Side-chain swaps in a minibinder against an ArsR-type helix-turn-helix protein

The target is an HTH arsR-type domain-containing protein from unclassified Bacillota, possibly one domain of it. The site is mostly helical, with both nonpolar and charged residues. The binder has 92 residues. All structures and binding effects described here come from computation, not from experiment.

Target sequence: MDPVLIFKALGDPIRYAIYTSLTGKECCACNLLEKFSISQPTLSHHMHKLVDSGIINVRKDGIWMRYSINPIAQDQLKELFRPLKFLTQCEL

Starting binder, the first working design: MSLAQKIVKEVRESGDPAKVIESAAKRVKESGVSPMEFMKGIESIEDMKELARGAESAEDIMKKLAEEDEDSEVSEFYGMLLFMRHFLKENQ

1. This mutant swaps I to E at position 45, which grazes target F86, and E to D at position 70, which bonds to target R15 and H45. Predicted binding is essentially unchanged. D70 pairs with target R15 and K49 but nears the like-charged D12, perhaps an even trade. Neither swap is kept.

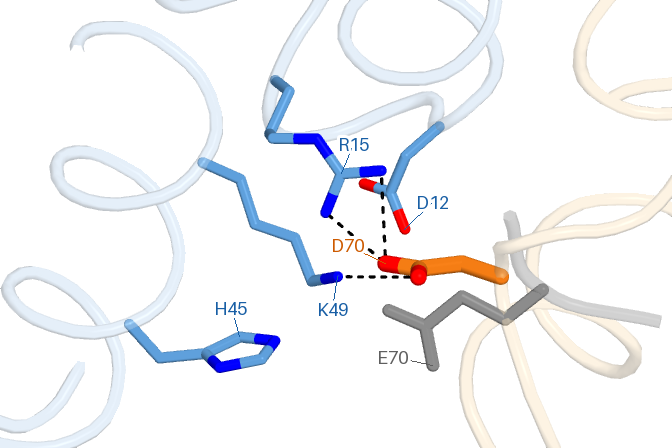
E to D at position 70 beside target D12, R15, H45 and K49, with the old side chain gray, the new one orange and target residues blue. Throughout, dashed lines are the polar contacts of just the one model drawn; the text follows the consensus of the predictions, so the two can differ.

2. Next comes G to H at position 79, in binder helix 5, where glycine lightly touches target F7, L10 and G11. The swap is predicted to diminish binding sharply. No reliable pose emerges, probably because a ring cannot fit where the helix lies so close to the target.

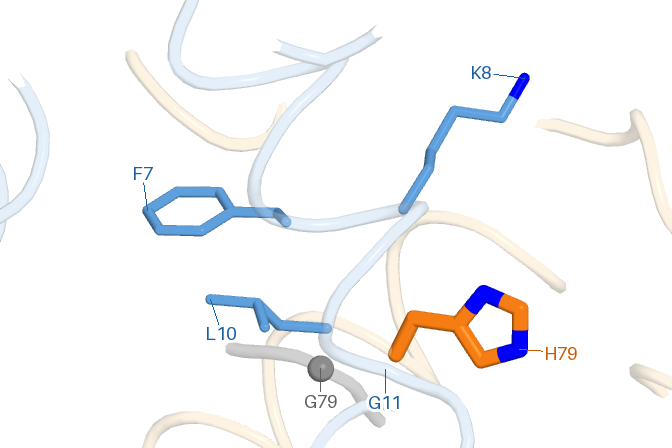
G to H at position 79, with target F7, K8, L10 and G11.

3. The same glycine, facing target F7, L10 and G11, changes from G to A. The modelled interaction gets much weaker, again without a trustworthy pose. Even a methyl group appears to crowd this spot.

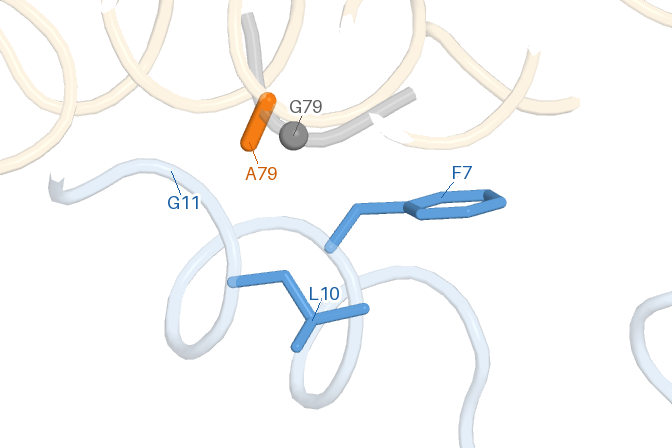
G to A at position 79, laid onto the earlier pose, with target F7, L10 and G11.

4. H to F at position 86 replaces a helix 5 residue resting on target Y19. This is predicted to boost binding, and the mutant becomes the working design. The phenylalanine reaches target Y16 and Q74 as well as Y19; a nonpolar ring likely suits the two tyrosines better than a polar imidazole.

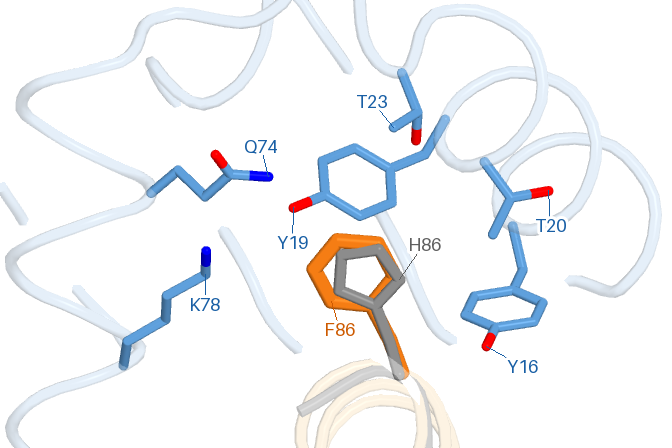
H to F at position 86, with target Y16, Y19 and Q74.

5. E to V at position 76, which lies against target V4 and K8, accompanies G to S at position 79, by target F7, L10 and G11. The pair is expected to hurt. V76 retains only target K8, while S79 meets L10 and hydrogen-bonds to the F7 backbone. That bond may partly offset crowding, which could explain why a pose survives with serine but not alanine.

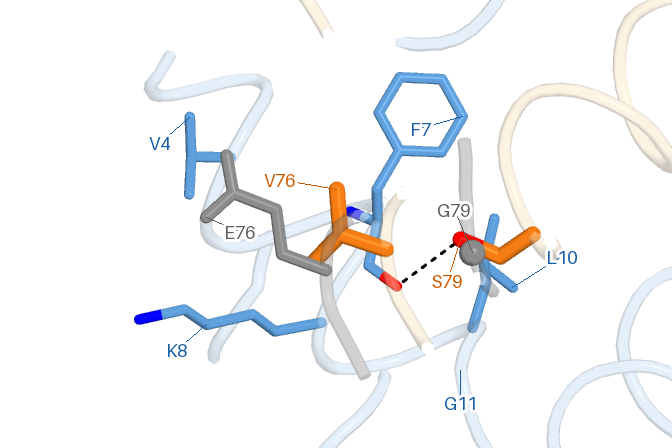
E to V at position 76 and G to S at position 79, with target V4, F7, K8 and L10.

6. Helix 5 takes S to A at position 75, M to T at position 80 and L to F at position 82. The serine skims target F7, K8 and G11, the methionine contacts F7, and the leucine contacts Y16. Predicted binding falls steeply. With no dependable pose, the loss cannot be traced to one swap.

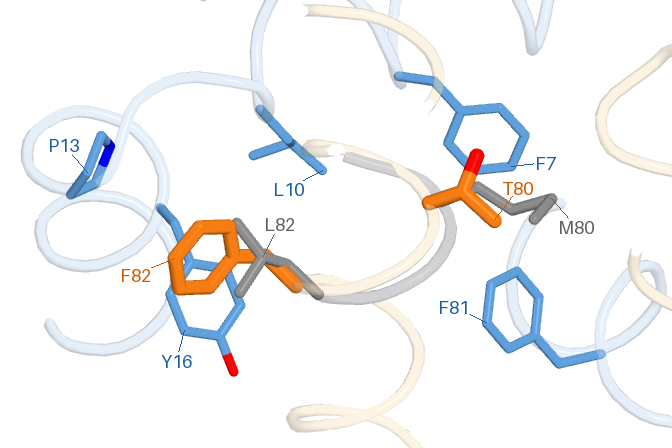
L to F at position 82 and M to T at position 80, with target F7, L10 and Y16.

7. This mutant combines S to L at position 44 (near target F86), M to I at position 48 (on target F81) and S to Y at position 75 (near target F7, K8 and G11). It is expected to hurt badly. No convincing complex forms; tyrosine may be too bulky beside target G11, though its effect is not isolated.

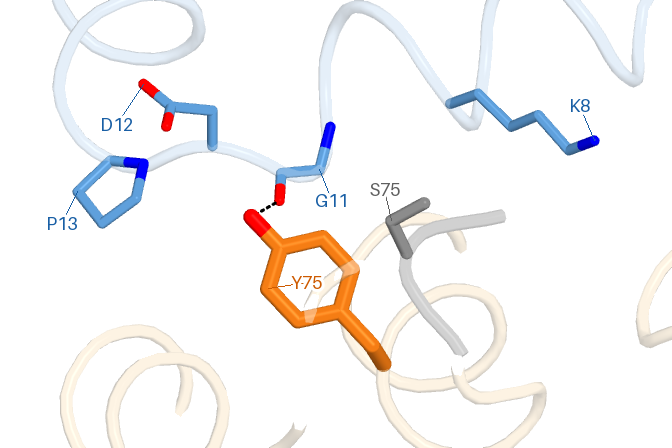
S to Y at position 75, with target K8, G11, D12 and P13.

8. M to I at position 80, on target F7, joins F to Y at position 83, which sits among target F7, L10, Y19, L77, K78 and F81. The modelled interaction holds steady. I80 keeps F7, and Y83 keeps F7, L77 and F81, possibly enough nonpolar cover to compensate for lost contacts. The working design stands.

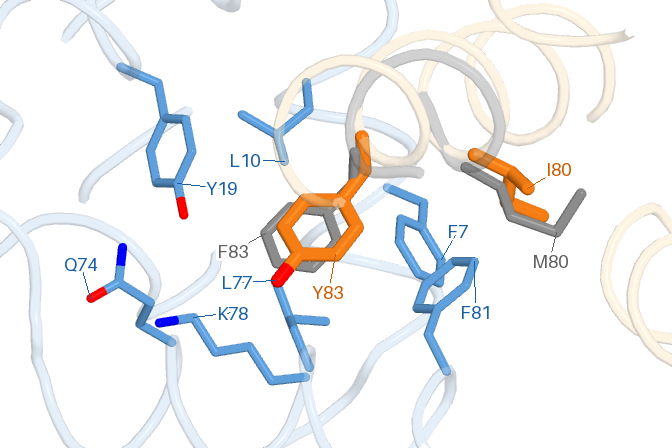
F to Y at position 83 and M to I at position 80, with target F7, L77 and F81.

9. The swaps are E to H at position 70 (bonded to target R15 and H45), D to E at position 71 (paired with target K49) and E to V at position 76 (on target V4 and K8). Predicted binding stays level, and none is adopted. Both loop residues disengage while V76 keeps its neighbours, suggesting that these salt bridges are dispensable here.

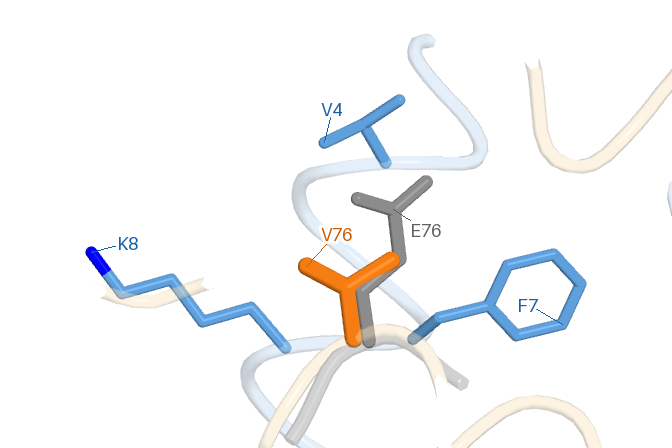
E to V at position 76, with target V4, F7 and K8.

10. M to I at position 39, on target F81, comes with G to L at position 79, by target F7, L10 and G11. The mutant is predicted to diminish binding greatly. It has no credible pose, and the earlier results at position 79 make the leucine the likelier cause.

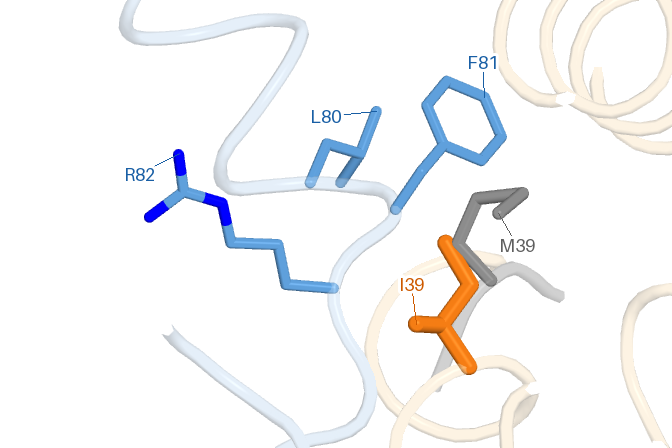
M to I at position 39, with target L80, F81 and R82.

11. Here the swaps are S to A at position 75 (skimming target F7, K8 and G11), L to K at position 82 (on target Y16) and F to Y at position 83 (among target F7, L77, F81 and their neighbours). The modelled interaction gets far weaker. Most contacts persist, and the lost salt bridge from binder E90 to target K78 also disappears in mutant 8 without penalty, so contacts do not explain the drop.

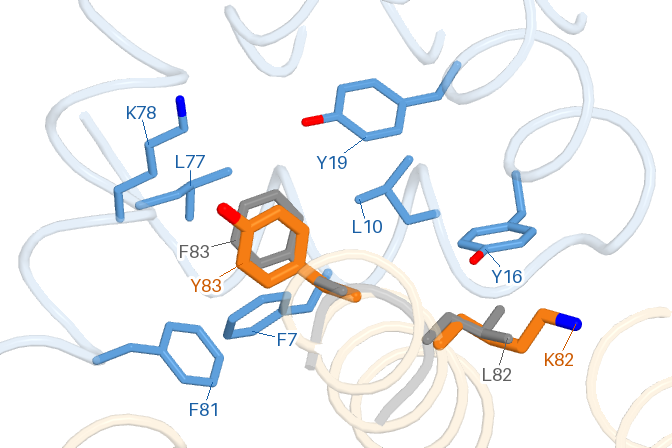
F to Y at position 83 and L to K at position 82, with target F7, Y16, L77 and F81.

12. The same residues, with those same starting contacts, now change from S to V at position 75, L to N at position 82 and F to I at position 83. The combination is expected to help and becomes the working design. V75 settles on target G11. N82 keeps Y16 and adds a hydrogen bond to the L10 backbone, while I83 fits against F7, L10, L77 and F81. Closer packing and the added bond may both contribute, but cannot be separated.

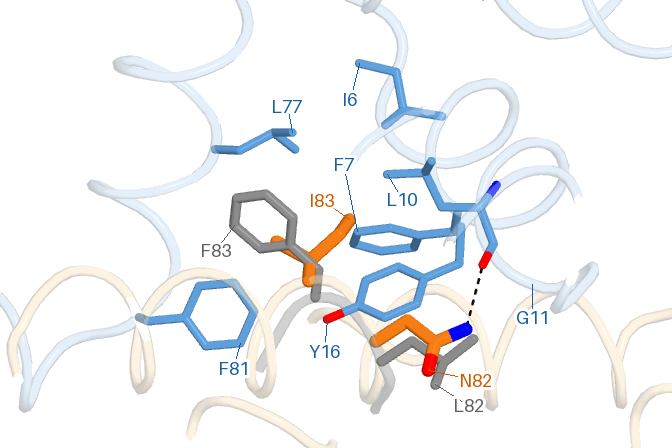
F to I at position 83 and L to N at position 82, with target F7, L10, Y16 and F81.

13. E to K at position 76 reverses a charge lying against target V4, F7 and K8. The swap is predicted to diminish binding. The lysine loses F7, and binder D71 loses its backbone hydrogen bond to K8. Repulsion from target K8 is a plausible reason.

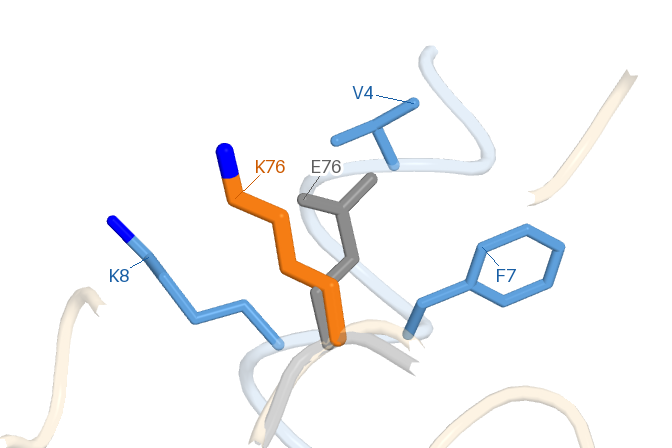
E to K at position 76, with target V4, F7 and K8.

14. This mutant carries Y to F at position 78 (on target G11), M to Q at position 84 (on target F81) and F to M at position 87 (on target Q74, L77, K78, F81 and L84). Little change in binding is predicted, and the swaps are dropped. The first two keep their partners, while M87 holds only target L77 and K78, so this end of the helix seems tolerant.

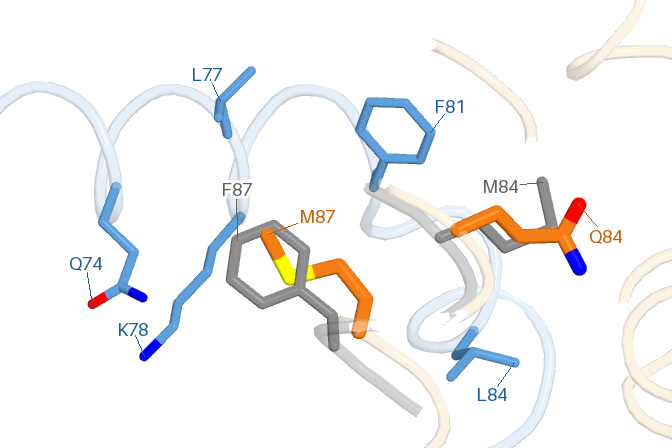
F to M at position 87 and M to Q at position 84, with target L77, K78 and F81.

15. Around the start of helix 4, I to V at position 42 and I to P at position 45, both by target P83, join M to L at position 48, on target F81, P83 and L84. The modelled interaction is about as strong as before. All three shift to target F86, with L48 also reaching target L87, apparently exchanging one nonpolar surface for another. The working design is unchanged.

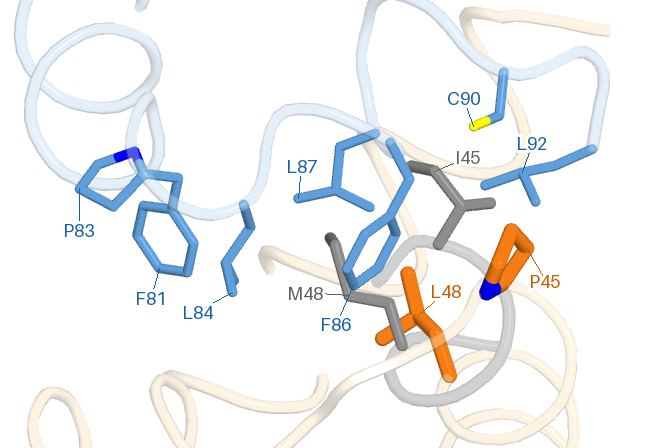
M to L at position 48 and I to P at position 45, with target F81, P83, F86 and L87.

16. M to L at position 39, on target L80 and F81, is paired with E to D at position 70, bonded to target R15 and H45 and near D12. These swaps are predicted to boost binding and enter the working design. L39 keeps both partners, and D70 adds a backbone hydrogen bond with R15. A less flexible leucine or a shorter acid could be responsible, although D70 brings no net gain in mutant 1.

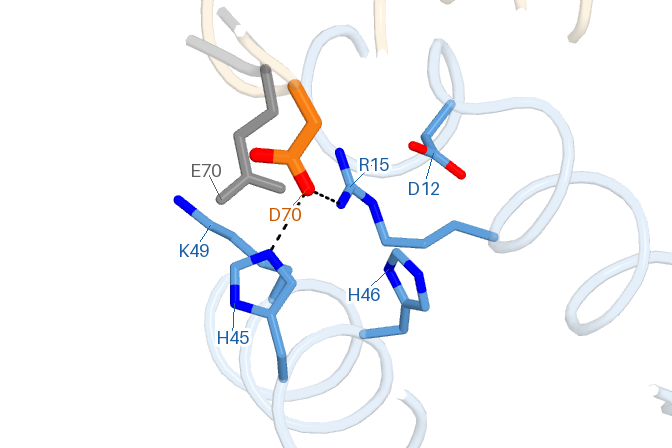
E to D at position 70, with target D12, R15 and H45.

17. L to Y at position 39, on target L80 and F81, accompanies M to D at position 48, on target F81, P83 and L84. The pair is expected to hurt severely. The binder shifts, and neither new residue keeps a stable contact. A bulky ring and a carboxylate may both be poor matches for this nonpolar patch.

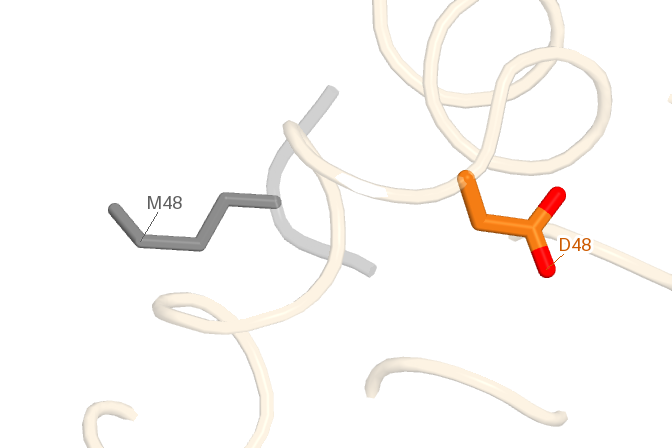
M to D at position 48, with the earlier binder laid onto the mutant's pose and no target residues drawn.

18. M to N at position 62 and K to Q at position 63, both on target P13, come with D to E at position 70, bonded to target R15 and H45. Predicted binding scarcely moves, and the swaps are not retained. N62 gains a hydrogen bond to the target G11 backbone while E70 loses the backbone bond with R15, changes that may cancel.

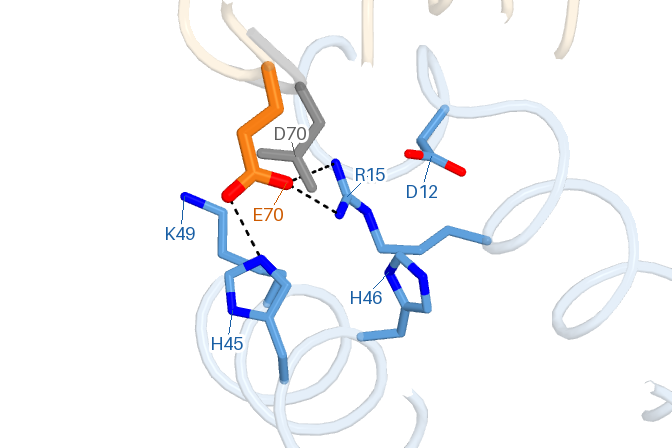
D to E at position 70, with target D12, R15 and H45.

The best design overall is mutant 16, which carries L39, D70, V75, N82, I83 and F86. Its predicted binding is far stronger than that of the starting binder, and its interface is modelled with confidence.

Final sequence: MSLAQKIVKEVRESGDPAKVIESAAKRVKESGVSPMEFLKGIESIEDMKELARGAESAEDIMKKLAEEDDDSEVVEFYGMLNIMRFFLKENQ

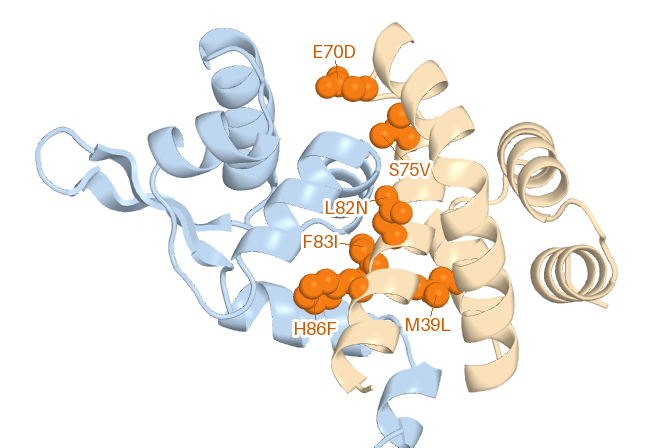
The final complex, with the target pale blue, the binder pale orange and side chains that differ from the start as orange spheres.

The predictions favor a binder whose helix 5 lies tightly against target F7, L10 and G11. Glycine at binder position 79 is the clearest requirement, since every mutant replacing it fares worse. Around it, the favored combination is valine at 75, asparagine at 82 to reach the target L10 backbone, and isoleucine at 83 against target F7, L10, L77 and F81. Phenylalanine at 86, facing target Y16 and Y19, is the only swap predicted to help on its own.

Medium-sized nonpolar residues are favored at binder positions 39 and 48, covering target L80, F81, P83 and L84. Aspartate at 70 suits target R15 and H45, though the loop's salt bridges appear optional, and binder positions 62, 63, 78, 84 and 87 accept some variation. The predictions argue against any side chain at 79, lysine at 76 beside target K8, and tyrosine at 39 combined with aspartate at 48.